# A minibinder against a YkgJ family cysteine cluster protein

The surface this binder covers on its target, a YkgJ family cysteine cluster protein from Desulfovibrionaceae, is rich in arginine. It includes a strand edge open to backbone pairing, a helix and loop with several positive charges, and a separate helical patch that mixes arginine with small and branched hydrophobic side chains.

The target sequence: MPSPHVCARCAKCCVVQPGDEDMLFPLFDEEIARLEAAAAAAGLEVPPVSPAPNSPAFLAAMLRLFPDDPERIQTLIPLDGRHMQLAVTDTGACVFLGAHGCSLSRDVRPAHCLLFPFWVHRNRLRVLDADCLAIRESRAVWKLLDVLGLQEAELRDAFARLRRIWGLPPE

The starting binder, 72 residues long: NDEEEDIELSEEAFDHLMESKAKYRAEKGPSSVPIMLVGAKKEGPKVISRAIAIDNDLNEHELIIIYDEALQ

Predicted complex (target, then binder):
């Protein structure tokens, strides 16, 4: 429910950058089903997810985020295929972006949305280099957690769910 | 080493870190090289930030960015 106050002012992670329209984080069946149910419950009249073609750049980006199992990533992202991603409006905004930030509760949000701008690498919490107001206003990992109202355990749980959904071993 | 200090960077040190990461991306080619921030510590006048970059061959590189407050 509550989007952090800083994210209501920013929302950049929920708006696709020009040129990146096919580079949004991939979604798989479990997450798609939850998003479709949430969209239906909210009376949303547009699809919550859409397909995008895979590309060498997309595959390379995913390989670098999951460097421990490149063969699994290559299986999940065949270059002659497509991936499903969050749907965006004609201005590039996520269809779930509301006036006060993301309209999805934390238990419905895709794992990557809960994680952003954090990531987990070699079982350690990290912050992605991203254009994010929360990062600029905190300028420290501990303060970023505080500003976003998150605990490390919540992020580790989200990462574990993401890896399970992708069929990757636990970290 | 194992001690991952995580001080809050001044605005100047943070801007320096962002410029250094941008320079690294430009020198290494595609802008898709993921960089992950680890944290920062202060040793005397020096603010030392660490980041991890993973290249297209999936090799991991540690970036050490030093902002020397004495030179400002």
């Amino acid at each position: 429910m509550p989007s952090p106050h800083v994210c209501a002012r920013c929302a950049k992670c929920c708006v696709v950058q020009p040129g990146d329209e096919d580079m949004l984080f991939p979604l798989f069946d479990e997450e798609i089903a939850r998003l479709e149910a949430a969209a239906a419950a909210a009376g949303l009249e547009v699809p919550p997810v859409s397909p995008a073609p895979n590309s060498p750049a997309f595959l390379a980006a995913m390989l670098r985020l999951f460097p421990d199992d490149p063969e699994r990533i290559q299986t999940l992202i065949p270059l002659d295929g497509r991936h499903m991603q969050l749907a965006v409006t004609d201005t590039g905004a996520c269809v779930f972006l509301g006036a006060h930030g993301c309209s999805l509760s934390r238990d419905v949000r895709p794992a990557h949305c809960l994680l952003f701008p954090f990531w987990v690498h070699r079982n350690r919490l990290r912050v992605l280099d991203a254009d994010c107001l929360a990062i600029r206003e905190s300028r420290a990992v501990w303060k970023l957690l505080d500003v976003l109202g998150l605990q490390e355990a919540e992020l580790r749980d989200a990462f574990a769910r993401l890896r399970r959904i992708w069929g990757l071993p636990p970290e | 080493n194992d001690e991952e200090e995580d001080i809050e960077l001044s605005e100047e040190a943070f801007d320096h870190l962002m410029e250094s990461k941008a320079k690294y991306r430009a020198e290494k080619g595609p802008s898709s090289v993921p960089i992950m921030l680890v944290g920062a510590k202060k040793e005397g006048p020096k603010v030392i930030s660490r980041a991890i970059a993973i290249d297209n061959d999936l090799n991991e590189h540690e970036l050490i960015i030093i902002y020397d407050e004495a030179l400002q």

Binder strand 1 pairs with target V127 and D129, while an acidic N-terminal loop runs past target R124, R126 and R139 to K143. Helix 1 lies against target D129, I135 and R136, and strands 2 and 3 reach target R64, H121 and R122. All structures and outcomes here are computed predictions, with no experimental confirmation. Each trial is compared with the working design, the best so far, which begins as the starting binder.

## Trial 1: E60M

E60M leaves predicted binding about the same. In binder strand 3, the glutamate hydrogen-bonds to target H121 and forms a salt bridge with R122. Methionine gives up both interactions but still rests against these residues, so the polar contacts appear dispensable, or are offset by new packing from binder M36 and I54. The working design keeps E60.

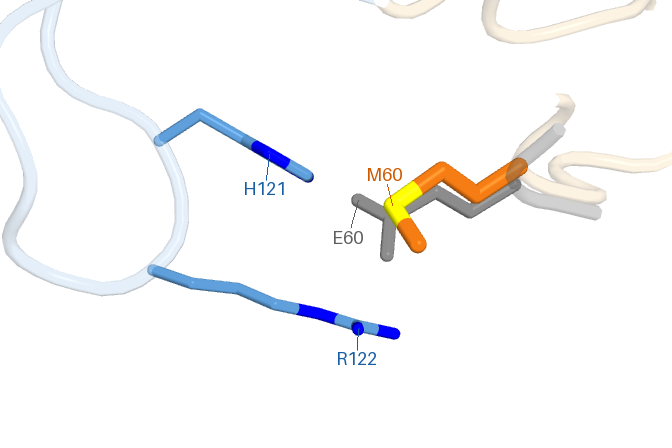
E60M, with the old side chain in gray, the new one in orange, and target H121 and R122 in blue. Dashes in these pictures mark polar contacts in a single prediction; a bond that most other predictions lack is treated as absent in the text.

## Trial 2: I52L

With I52L, the prediction is essentially level. The strand 2 isoleucine sits against target H121, whereas leucine only grazes H121 and R126. That packing probably contributes little, and the mutation is not kept.

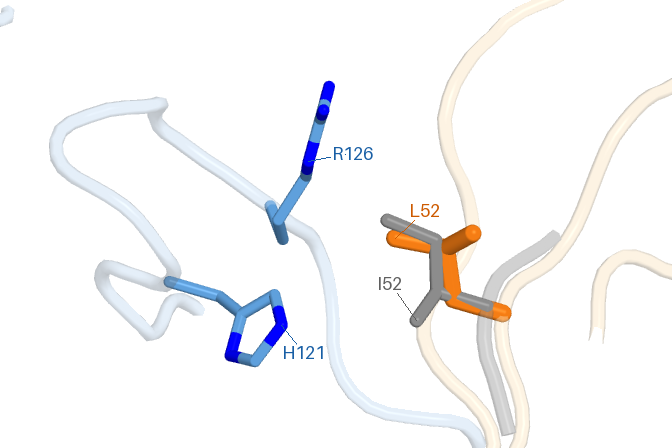
I52L beside target H121 and R126.

## Trial 3: S10Q and E60D

Together, S10Q and E60D come out far behind in the prediction. Binder S10, in the N-terminal loop, only brushes target R139, and aspartate at 60 shortens the acid that reaches target H121 and R122. The variant cannot be placed reliably on the target, so contacts cannot tell us which mutation is responsible.

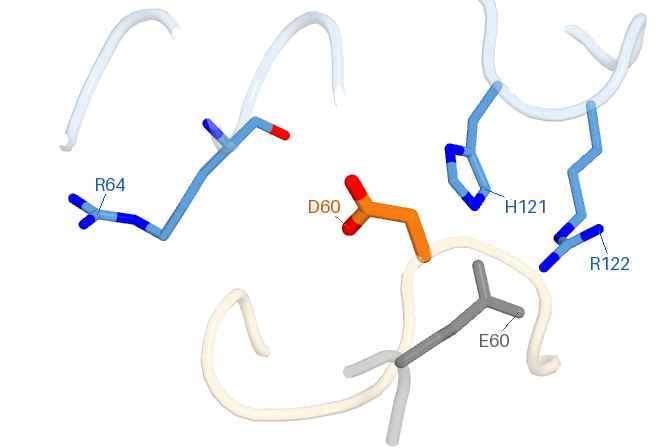
E60D near target R64, H121 and R122, with the variant laid onto the earlier design's pose.

## Trial 4: F14W and I52A

Predicted binding is much weaker with F14W and I52A. On helix 1, tryptophan meets the same target residues as phenylalanine, I135, R136 and R139, while alanine at 52 loses hold of target H121. The backbone hydrogen bond from binder I35 to target D129 also disappears. The larger ring or the shortened side chain may shift the binder, but their effects cannot be separated.

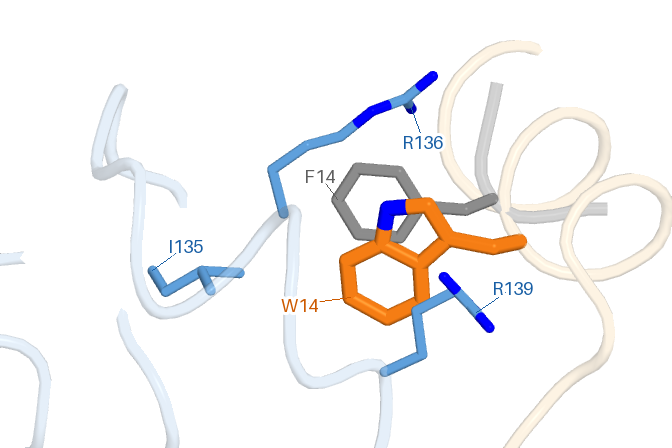
F14W against target I135, R136 and R139.

## Trial 5: L9H and D55L

The pair L9H and D55L falls far behind in the prediction. Binder L9 holds target R139 through its backbone, and D55, on strand 2, scarcely reaches target R64. No dependable arrangement of the complex emerges, and the old contacts do not explain so large a loss.

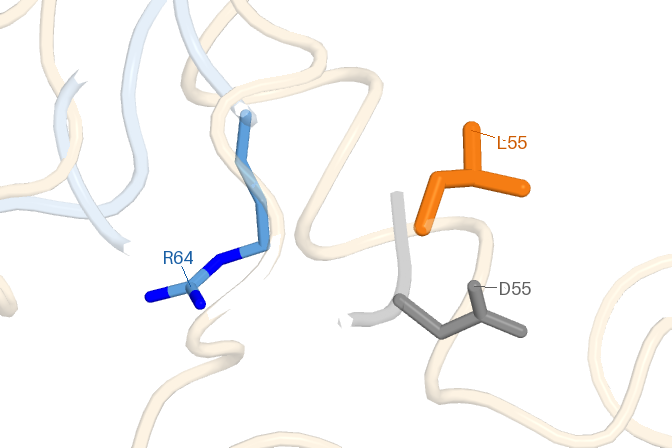
D55L near target R64, with the variant superimposed on the earlier design's pose.

## Trial 6: F14D

F14D alone makes predicted binding much weaker. The phenylalanine lies against target I135, R136 and R139, where arginine offers a flat face and a hydrocarbon stem as well as charge. The variant's placement is uncertain, but the likely lesson is that a small acid cannot replace the ring's packing, even among positive neighbors.

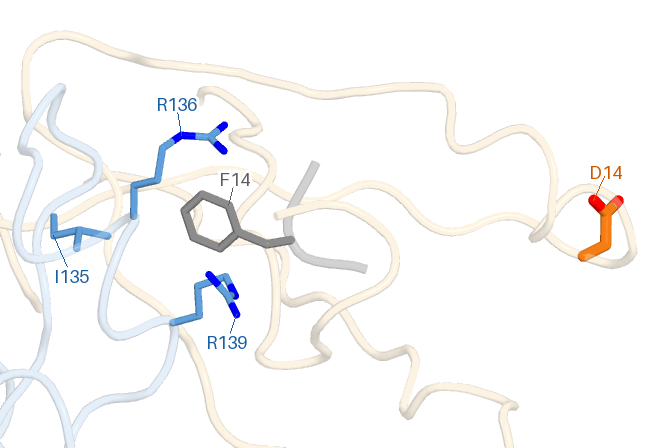
F14D with target I135, R136 and R139, shown in the earlier design's pose.

## Trial 7: D6Q

D6Q comes out behind in the prediction. The binder's aspartate nestles against target A140, V141 and W142 and hydrogen-bonds to the backbone of the last two. Glutamine retains only a contact with V141. A short carboxylate seems well suited to these backbone amides at the start of a helix, and a new salt bridge from binder E11 to target R136 does not make up the loss.

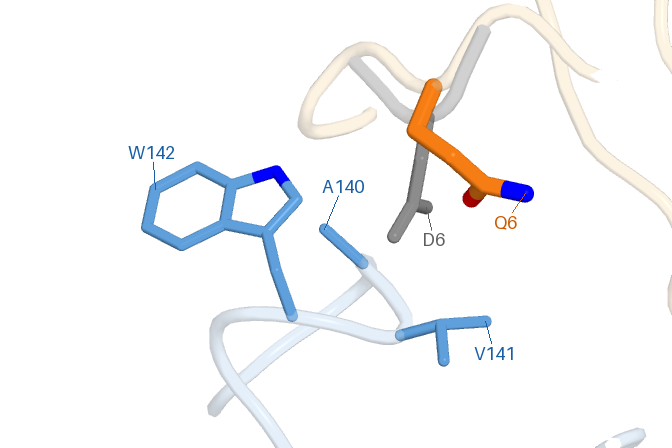
D6Q beside target A140, V141 and W142.

## Trial 8: D6S and N56S

Combining D6S with N56S weakens predicted binding. Serine at 6 keeps the main-chain hydrogen bond to target W142 but lacks the aspartate's side-chain bonds. Serine at loop position 56 loses the hydrogen bond to target R64, and binder E4 parts from target R124. This fits a preference for aspartate at 6, though either mutation could contribute.

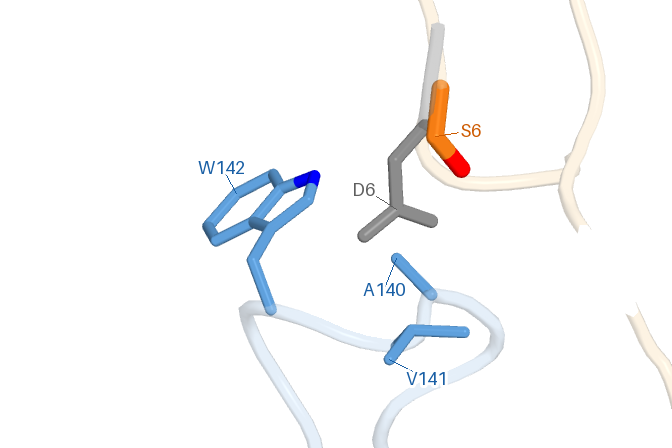
D6S with target A140, V141 and W142.

## Trial 9: I35L

I35L makes no appreciable difference to the prediction. Either strand 1 residue touches target D129 and pairs with it backbone to backbone, an interaction that plausibly tolerates the altered branching. The working design retains I35.

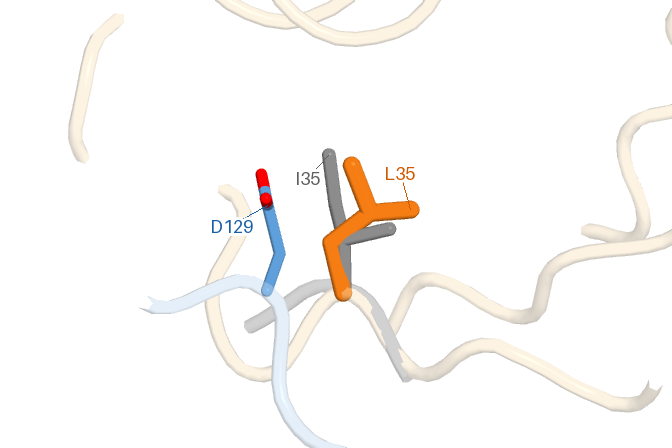
I35L next to target D129.

## Trial 10: E8Y and I52V

With E8Y and I52V, predicted binding is far weaker. Binder E8 forms salt bridges with target R139 and K143, which tyrosine cannot do, and valine trims the side chain facing target H121. Losing the charge is a reasonable suspect, but the mutations come together and yield no trustworthy model of the complex.

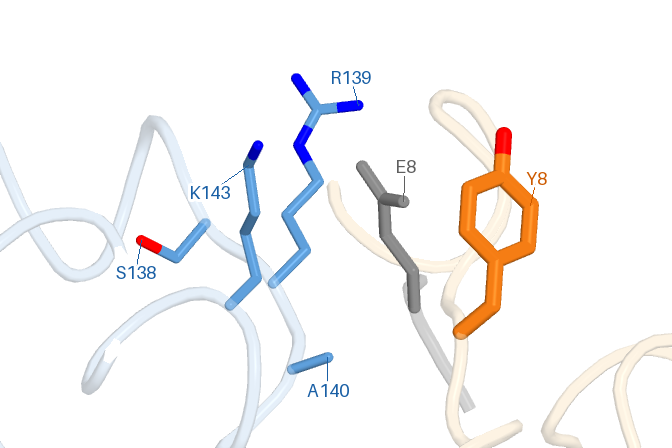
E8Y near target S138, R139, A140 and K143, overlaid on the earlier design's pose.

## Trial 11: F14W and E60K

F14W paired with E60K finishes behind in the prediction. Tryptophan again keeps the phenylalanine's neighbors, while lysine puts a positive charge beside target R122, replacing a salt bridge. Binder E4 also loses target R124. Repulsion may contribute, although the tryptophan could be costly too.

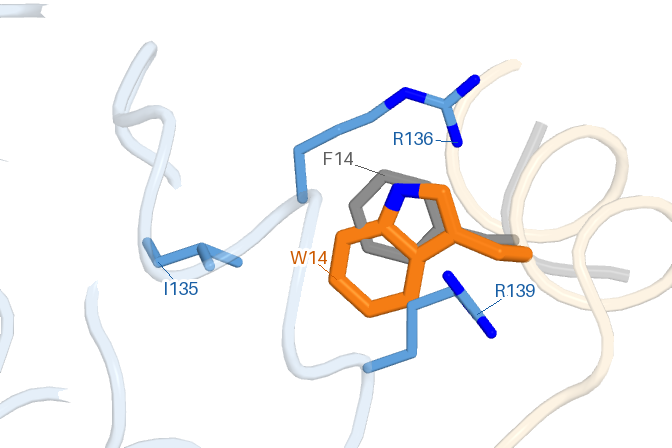
F14W among target I135, R136 and R139.

## Trial 12: L17F and M18R

L17F and M18R come out ahead in the prediction, and both helix 1 mutations enter the working design. Their own contacts do not explain why: position 17 has no stable target contact before or after, and position 18 trades a glancing contact with target D129 for a like charge near target R136. Elsewhere, binder R25 gains a hydrogen bond to the backbone of target D129, and binder L37 settles against the same residue, while E4 and L58 lose some packing. The helix may be seated differently, but neither mutation can be credited alone.

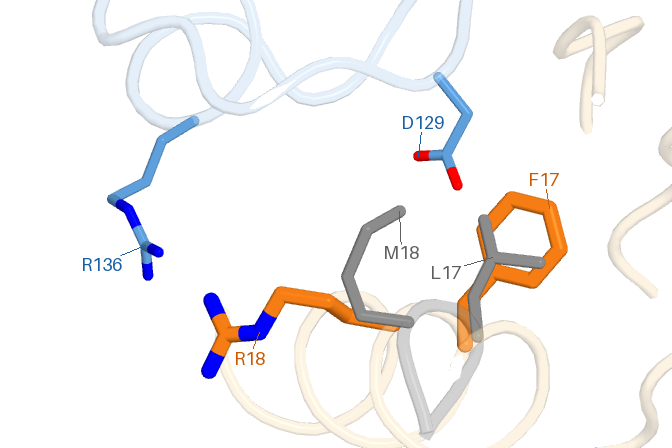
M18R and L17F with target D129 and R136.

## Trial 13: P34I

Predicted binding is stronger with P34I, which is carried forward. Proline in binder strand 1 contacts only target R64, whereas isoleucine also reaches A61 and L65. Binder M36 gains contacts with target W119 and L128, and the backbone of binder S31 hydrogen-bonds to target R64. The branched side chain probably fills this hydrophobic patch more completely.

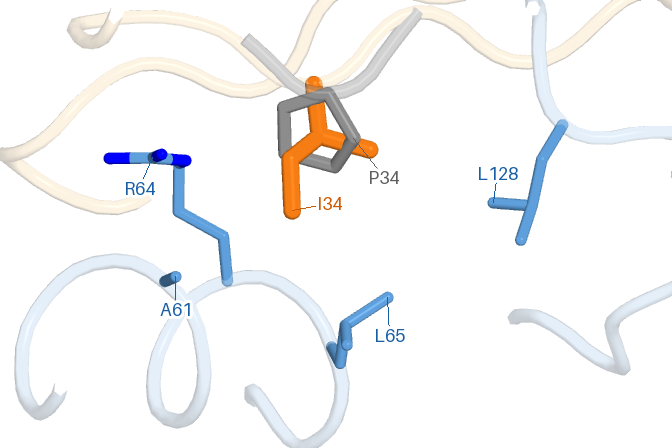
P34I with target A61, R64, L65 and L128.

## Trial 14: L9F and M36F

L9F with M36F comes out behind the updated working design in the prediction. Binder F9 keeps the backbone bonds to target R139 and adds packing there, while F36 meets target W119, H121, R126 and L128, just as methionine does. However, binder I34 loses target A61, and binder L37 loses target D129. A rigid ring at 36 may displace its strand neighbors, though L9F cannot be excluded.

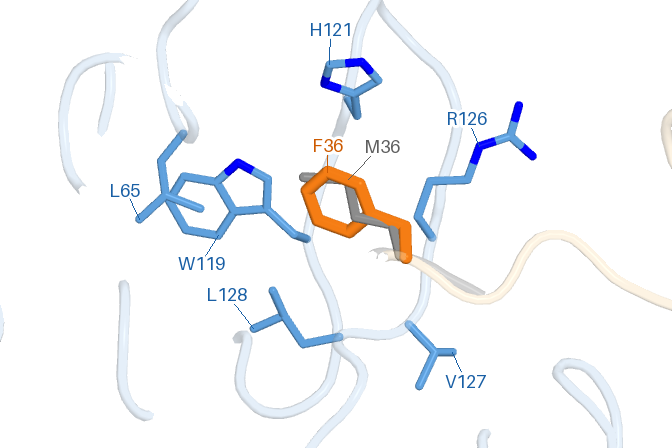
M36F amid target L65, W119, H121, R126, V127 and L128.

## Trial 15: L9A

L9A is about even with the working design in the prediction and is not adopted. Alanine preserves the backbone hydrogen bonds to target R139, although binder F14 slips away from target R136. The leucine side chain appears unnecessary, which need not mean that any replacement would fit.

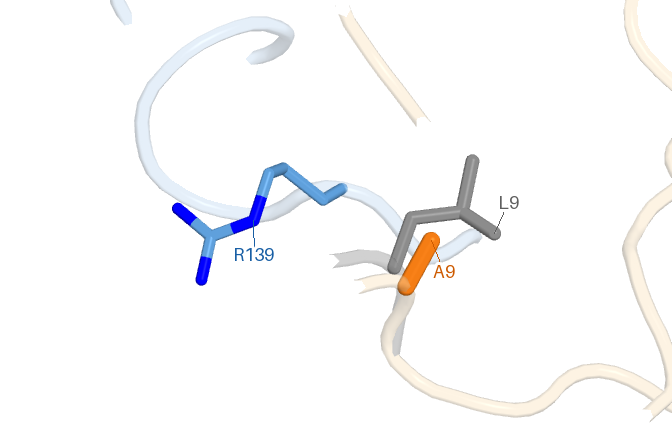
L9A beside target R139.

## Trial 16: E60P

After E60P, predicted binding is roughly unchanged. Like methionine, proline stays against target H121 and R122 without the glutamate's polar bonds, and here binder I34 and M36 shed some packing. The salt bridge again looks optional, and the working design stays as it is.

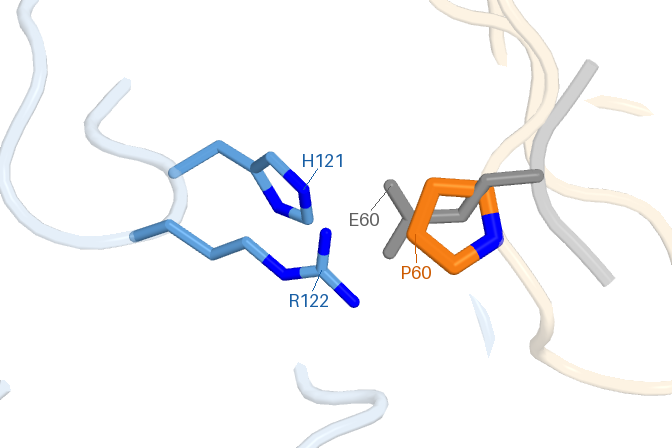
E60P beside target H121 and R122.

## The final design

The best design comes from trial 13 and carries L17F, M18R and P34I. It is far ahead of the starting binder in the prediction, with a confidently modelled interface.

Its sequence: NDEEEDIELSEEAFDHFRESKAKYRAEKGPSSVIIMLVGAKKEGPKVISRAIAIDNDLNEHELIIIYDEALQ

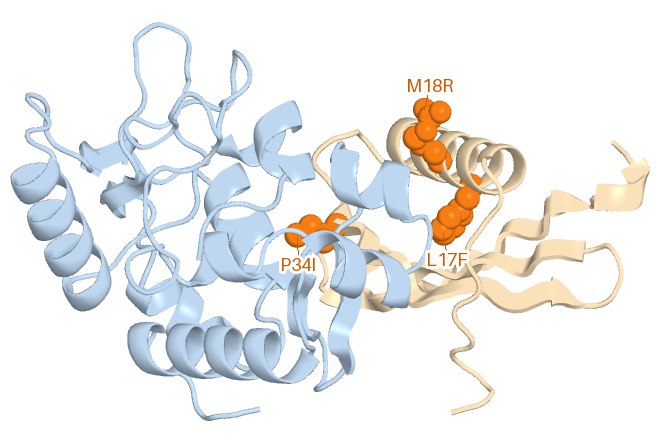
The final complex, with the target in pale blue, the binder in pale orange, and the side chains changed by L17F, M18R and P34I as orange spheres.

## What this target wants from a binder

The predictions favor a binder strand whose positions 35 and 37 pair with the backbone of target D129 and V127. Along that strand, they favor isoleucine at 34 against target A61, R64 and L65, with flexible methionine retained at 36. Binder position 6 does best as aspartate, bonded to the backbone of target V141 and W142, and position 14 as phenylalanine against target I135, R136 and R139. Glutamate at 8 is probably worth keeping for its salt bridges, and F17 with R18 is favored as a pair, for unclear reasons.

There is some latitude in the binder: alanine at 9, leucine at 35 or 52, and methionine or proline at 60 each leave predicted binding about level. The clearest things to avoid are aspartate at 14 and glutamine at 6. Bulkier aromatic side chains at 14 or 36 and a positive charge at 60 also deserve caution, though that evidence comes only from paired mutations.